User: The target is 7,8-dihydroneopterin aldolase from Acidobacteriota: MGPRLRPGREGSRLNDRIFIEGIKFHGYHGLTRMERQIGVRLSVDVSLWIDLERSARSDSVRYTVDYRKVHERVVAIGRGSSHKLLESFVASLLDALFDEFKVDRIAVRVRKETPVLDGIVDSVGVEMVRAREEWAAR

The starting design is a 65-residue minibinder: MKTLGQEFAEAYKNDGDQEAYIAFEVYKEAAKQFGGGDESWPEEDNKRYVRKAREFADEFERELQ

Structure prediction before any mutation:
């Protein structure tokens, strides 16, 4: 057993997070019609902030986020939708993830790995980071 | 009637749509790069992407000839 960390004032574990990086799928998101019909190679990173003390002490998934379910949800939405703007796609992910998981904050980063543009670029992308309260207030 | 590749090749040839040509080159190169597979990707997703990219690029290129 590791040392017991005393929580301070409410939110002392604000930095704890679970993450899954490089969720890859063929999706149909983009401003161009060819991107929405042929598709693009997409990679998604997700971080979810949740106090991990209880799960760490109990060894129980009940008190944490199962990253396998995060992966499943992202791929389902990513393959099953088509957005012109990556911002709109990311917003749809934030909606679904906040609805399904009891977490305080989510970061979603989406990269297009085969962007349609003139030049040599590894990827282009969008990242949004939102607390539950600020997402709910919109 | 028209395939996507034919439509975009016509946009390039008839209207000077340079973005259509950039898209053709991007998908042609992607089909070449990933056509042998990609272990870092789900097999079904890679196969579907490559099939669609190759089909578009071949149609576009055929229309140019």
């Amino acid at each position: 057993m590791g040392p017991r960390l005393r929580p301070g004032r409410e939110g002392s574990r604000l930095n704890d997070r679970i993450f899954i990086e490089g969720i890859k799928f063929h999706g149909y998101h983009g401003l161009t019609r060819m991107e929405r019909q042929i598709g693009v190679r997409l990679s998604v990173d997700v971080s979810l902030w949740i106090d991990l003390e209880r799960s760490a002490r109990s060894d129980s998934v009940r008190y944490t986020v199962d990253y396998r379910k995060v992966h499943e949800r992202v791929v389902a939405i990513g393959r099953g939708s088509s957005h012109k703007l990556l911002e709109s796609f990311v917003a749809s992910l934030l909606d679904a993830l906040f609805d399904e998981f009891k977490v305080d904050r989510i970061a979603v980063r989406v990269r297009k790995e085969t962007p349609v543009l003139d030049g040599i670029v590894d990827s282009v992308g969008v990242e949004m980071v939102r607390a539950r309260e600020e997402w709910a207030a919109r | 009637m028209k395939t996507l590749g034919q439509e975009f090749a016509e946009a390039y040839k008839n209207d000077g749509d340079q973005e259509a040509y950039i898209a053709f080159e991007v998908y042609k190169e992607a089909a070449k790069q990933f056509g042998g597979g990609d272990e870092s990707w789900p097999e079904e997703d890679n196969k579907r992407y490559v099939r669609k990219a190759r089909e578009f690029a071949d149609e576009f290129e055929r229309e140019l000839q």

Where does it sit?

Model: Its three helices and a loop cover a site that includes the target's helical Arg33, Met34 and Ile38, strand residues Lys24 to His26 and Arg41, and the loop from Thr114 to Asp118. Every structure and outcome here is computed, with nothing measured in a lab.

User: What does A53S do?

Model: This mutant is predicted to bind better and becomes the running best. In helix 3, alanine and serine alike only graze target Ile38. Elsewhere, binder Glu19 gains contact with target Thr32, and binder Tyr49 packs against target Thr114, so the benefit may be indirect.

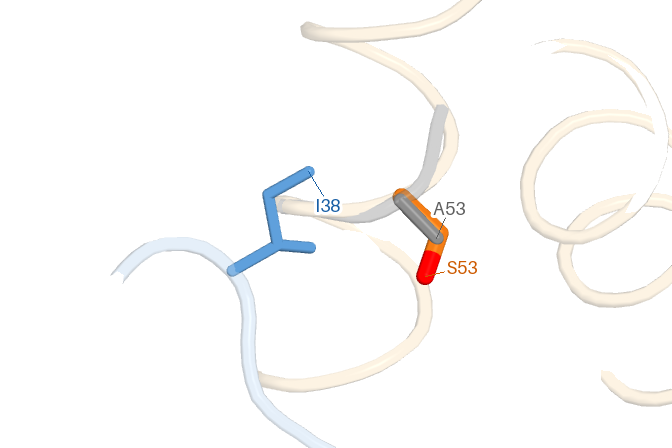
A53S beside target Ile38, with the old side chain gray, the new one orange and target residues blue. These views use one predicted model apiece and draw its polar contacts as dashes; some don't hold up in repeat predictions, and the text doesn't count them.

User: And K32R?

Model: Predicted binding is essentially unchanged, so Lys32 stays. Neither side chain makes a lasting target contact from this helix 2 position, and the charge is conserved.

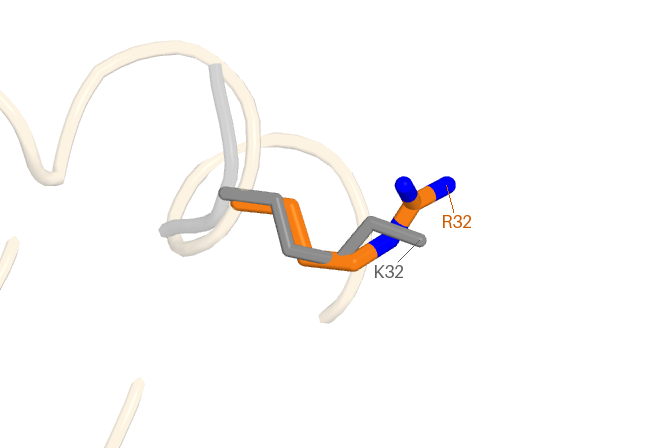
K32R, with no target residue near enough to draw.

User: What about E7R with S53A?

Model: The pair is computed to be strongly unfavorable. Glu7 in helix 1 forms a salt bridge with target Arg33, whereas the mutant cannot be placed reliably on the target. Repulsion between arginines is a plausible cause, although undoing Ser53 may contribute.

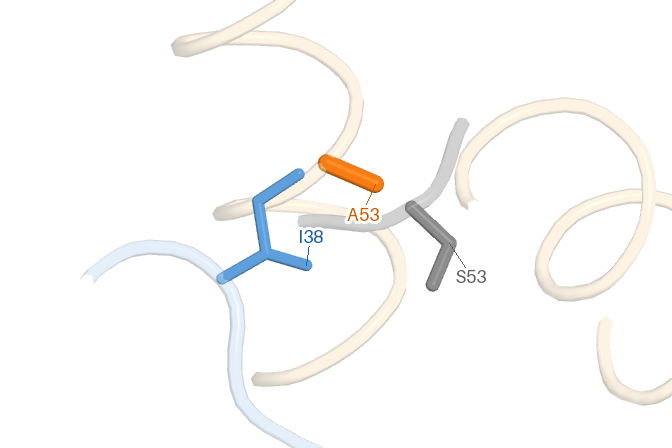
S53A beside target Ile38.

User: How do W41Q and Y49S fare together?

Model: They are predicted to bind far worse. In the binder's loop, Trp41 lies against target Lys24, Phe25, Arg41 and Leu42; glutamine keeps only Lys24 and Arg41. In helix 3, Tyr49 spans target His26, Gly39, Val40 and Arg41 and hydrogen-bonds to Thr114. Serine hydrogen-bonds to His26 but loses Gly39, Val40 and Thr114. Both mutations shed packing, so neither can be blamed alone.

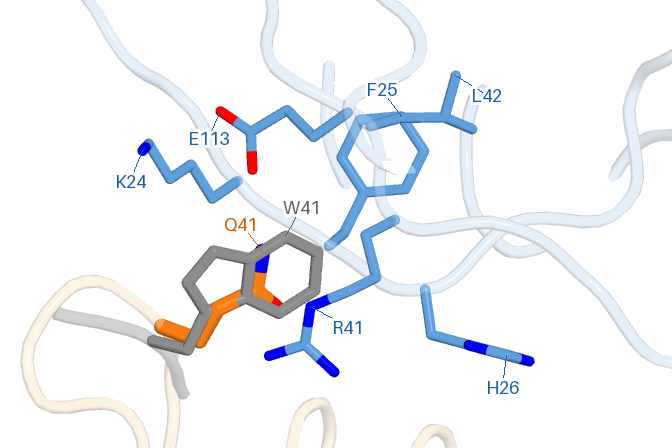
W41Q among target Lys24, Phe25, Arg41 and Leu42.

User: What happens with F34I and S53N?

Model: This mutant is also predicted to bind far worse. Binder position 34, in helix 2, still rests on target Arg41, and position 53 still skims target Ile38, so the local contacts explain little. Elsewhere, helix 2 loses contacts with target Thr32 and Leu117, perhaps reflecting a shifted fit.

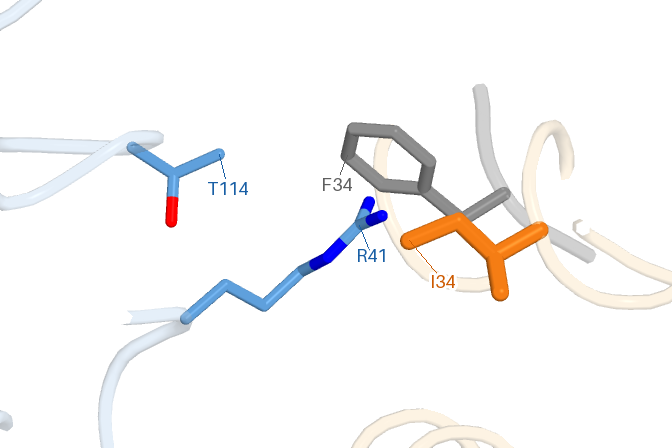
F34I near target Arg41 and Thr114.

User: What does W41E do?

Model: It is computed to be highly unfavorable. Glutamate forms a salt bridge with target Arg41 but gives up tryptophan's contacts with Lys24, Phe25 and Leu42. The added charge pair apparently cannot replace that packing.

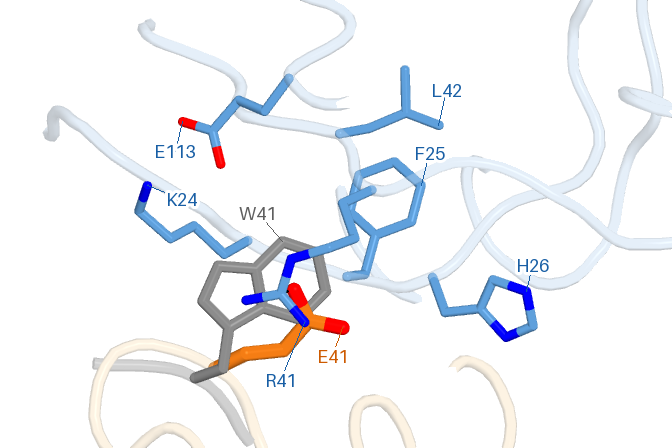
W41E with target Lys24, Phe25, Arg41 and Leu42.

User: And A20I with W41M?

Model: This combination is predicted to bind better, and both mutations join Ser53 in the running best. Met41 keeps tryptophan's contacts with target Lys24, Phe25 and Arg41, though not Leu42. In helix 2, Ile20 only brushes target Met34, as alanine does. A flexible, nonpolar methionine may suit the strand surface, but the credit belongs to the pair.

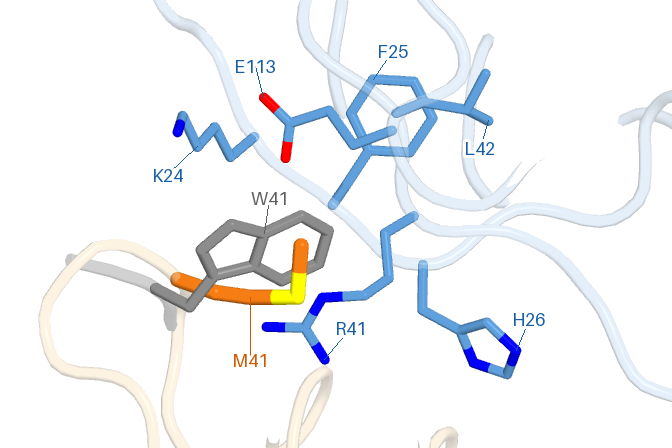
W41M beside target Lys24, Phe25 and Arg41.

User: What about Y49A?

Model: The prediction is for much worse binding. Alanine retains target His26 but loses the packing from Gly39 to Arg41 and the hydrogen bond to Thr114. This single mutation suggests that tyrosine's reach matters, without separating the roles of its ring and hydroxyl.

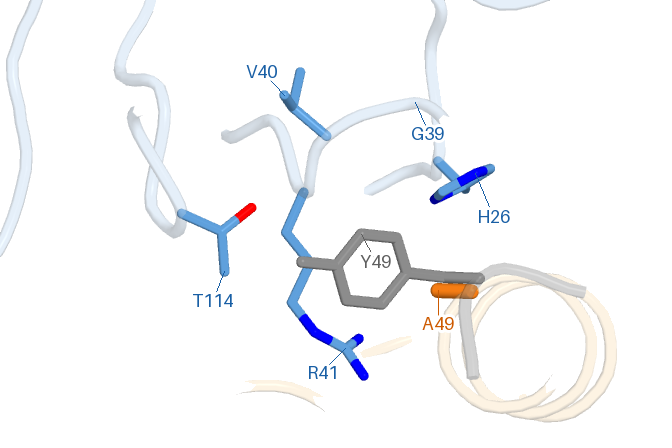
Y49A among target His26, Gly39, Val40, Arg41 and Thr114.

User: How does E7K fare?

Model: It is computed to be strongly unfavorable, and no reliable binding arrangement emerges. Lysine puts a positive charge where glutamate pairs with target Arg33. With binder Ser53 retained this time, the result supports a need for charge complementarity here.

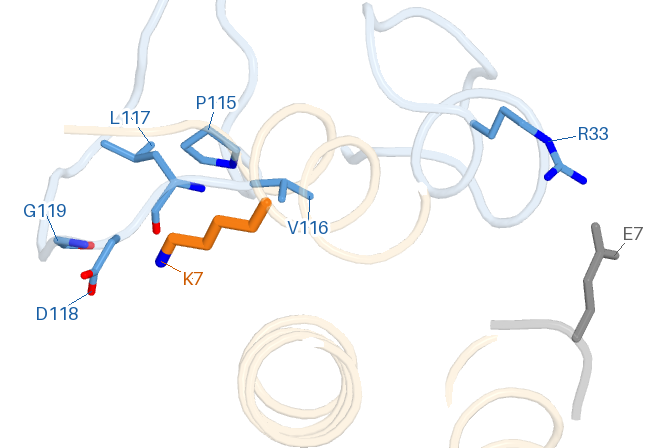
E7K laid onto the earlier design's pose, near target Arg33 and Pro115 to Gly119.

User: What does F8Y change?

Model: The mutation is computed to be neutral, so Phe8 stays in helix 1. Both rings lie against target Arg33 and Met34, and tyrosine adds hydrogen bonds to Arg33 and Gln37. These may only repay the cost of taking polar groups out of water.

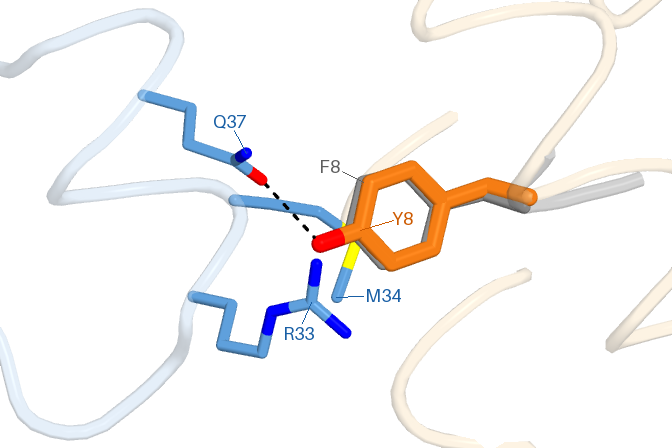
F8Y beside target Arg33, Met34 and Gln37.

User: And M41F?

Model: This mutant is predicted to bind far worse. Phenylalanine touches target Lys24, Phe25 and Arg41 just as methionine does, so the contacts do not explain the drop. Exact shape may matter, since being hydrophobic is evidently not enough.

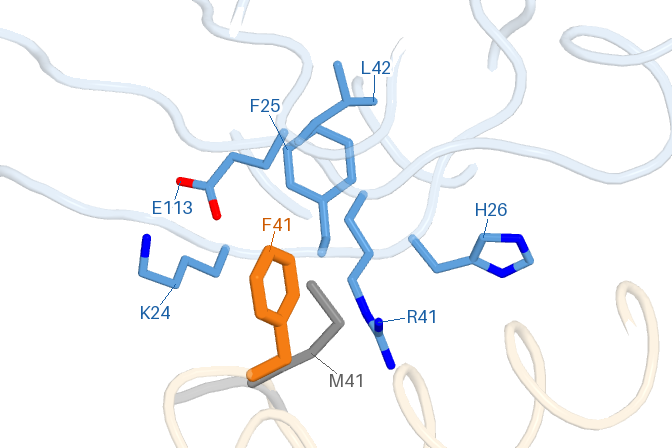
M41F with target Lys24, Phe25 and Arg41.

User: What happens with F34W?

Model: It is predicted to bind about as well, and the running best keeps Phe34. Tryptophan preserves the contact with target Arg41 and also reaches Thr114. Either aromatic face could suit arginine's positive charge, with the extra area apparently adding little.

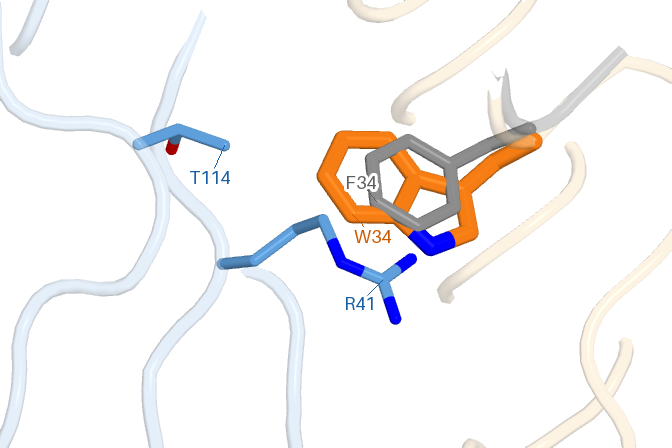
F34W near target Arg41 and Thr114.

User: What about D38Y?

Model: The computed effect is very unfavorable. Asp38 in the binder's loop forms a salt bridge with target Arg41, while the mutant has no dependable placement. Losing the charge, adding bulk to the loop, or both could be responsible.

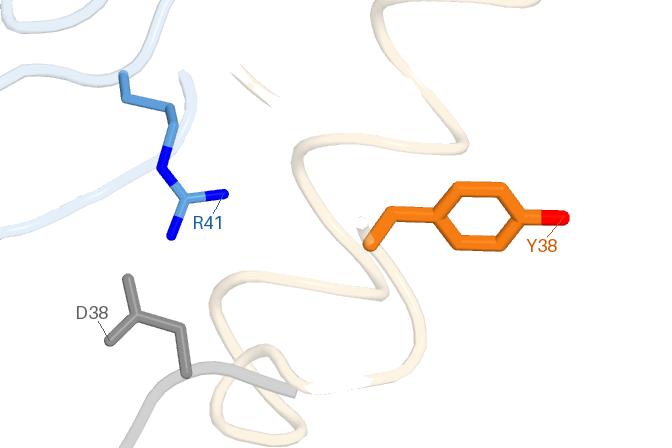
D38Y laid onto the earlier design's pose, beside target Arg41.

User: How do I20A and Y27I do together?

Model: Much worse binding is predicted. Tyr27 in helix 2 packs against target Ile38 and Val116 and hydrogen-bonds to the backbone of Gly39; isoleucine touches only Met34. Binder position 20 also loses its faint contact with target Met34. The tyrosine seems the likelier cause, but its effect is not isolated.

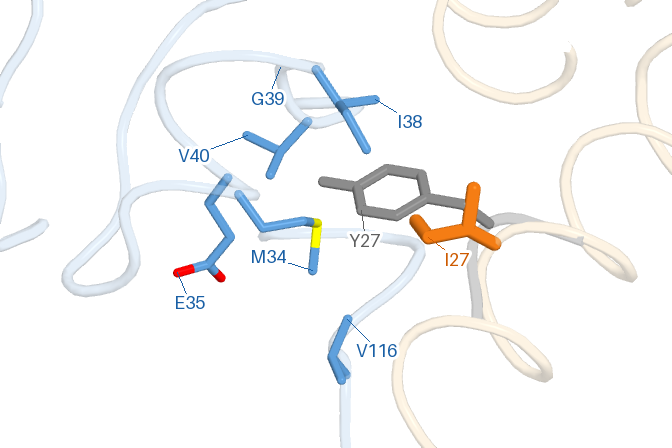
Y27I among target Met34, Ile38, Gly39 and Val116.

User: And V26Y?

Model: This mutant is predicted to bind worse. Val26 in helix 2 lightly touches the target loop from Thr114 to Leu117. Tyrosine packs against that loop and hydrogen-bonds to Thr114, but binder Glu19, Ile22 and Ala23 lose contacts with target Thr32, Leu117 and Val116, respectively. The larger ring may prop the helix away.

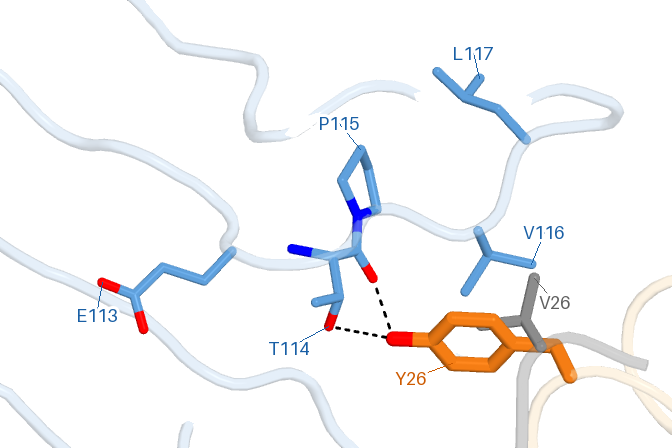
V26Y beside target Glu113 to Leu117.

User: What does F8M do?

Model: It is computed to be favorable and enters the running best. Methionine keeps phenylalanine's contact with target Met34 but drops Arg33. Binder Leu4 now reaches both of those residues, and binder Phe56 meets Met34, suggesting that the slimmer side chain lets its neighbors settle closer.

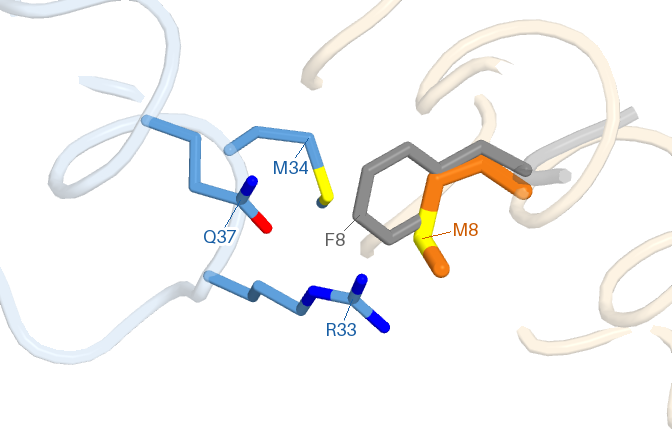
F8M beside target Arg33, Met34 and Gln37.

User: Which design is best overall?

Model: The one carrying F8M, A20I, W41M and A53S, which is predicted to bind far better than the start, with a confidently modelled interface.

Its sequence is: MKTLGQEMAEAYKNDGDQEIYIAFEVYKEAAKQFGGGDESMPEEDNKRYVRKSREFADEFERELQ

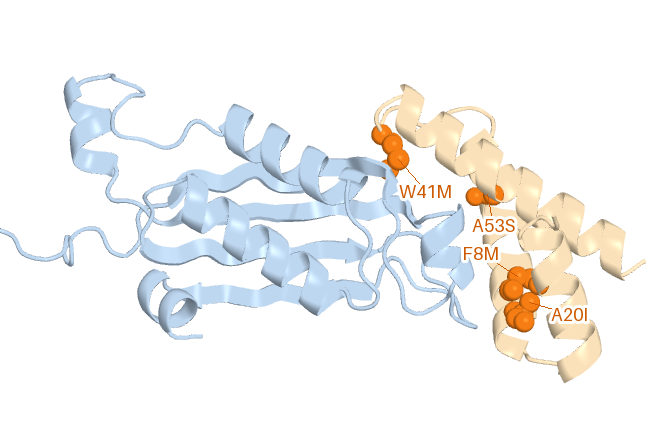
The whole final complex, with the target pale blue, the binder pale orange and side chains that differ from the start as orange spheres.

User: What does this target want from a binder?

Model: The predictions favor acidic side chains facing its arginines: binder Glu7 opposite target Arg33, and Asp38 opposite Arg41. They also favor tyrosines that both pack and hydrogen-bond, at binder position 49 and probably 27.

Methionine is preferred at binder position 8, against target Met34, and works at 41, against target Lys24, Phe25 and Arg41, in a design that also has Ile20. Binder position 34 accepts phenylalanine or tryptophan, and 53 prefers serine to alanine.

The predictions argue against positive charge at binder position 7, tyrosine at 26 or 38, glutamate or phenylalanine at 41, and small side chains at 49. An added hydrogen bond or salt bridge does not ensure better predicted binding, especially when it costs existing packing.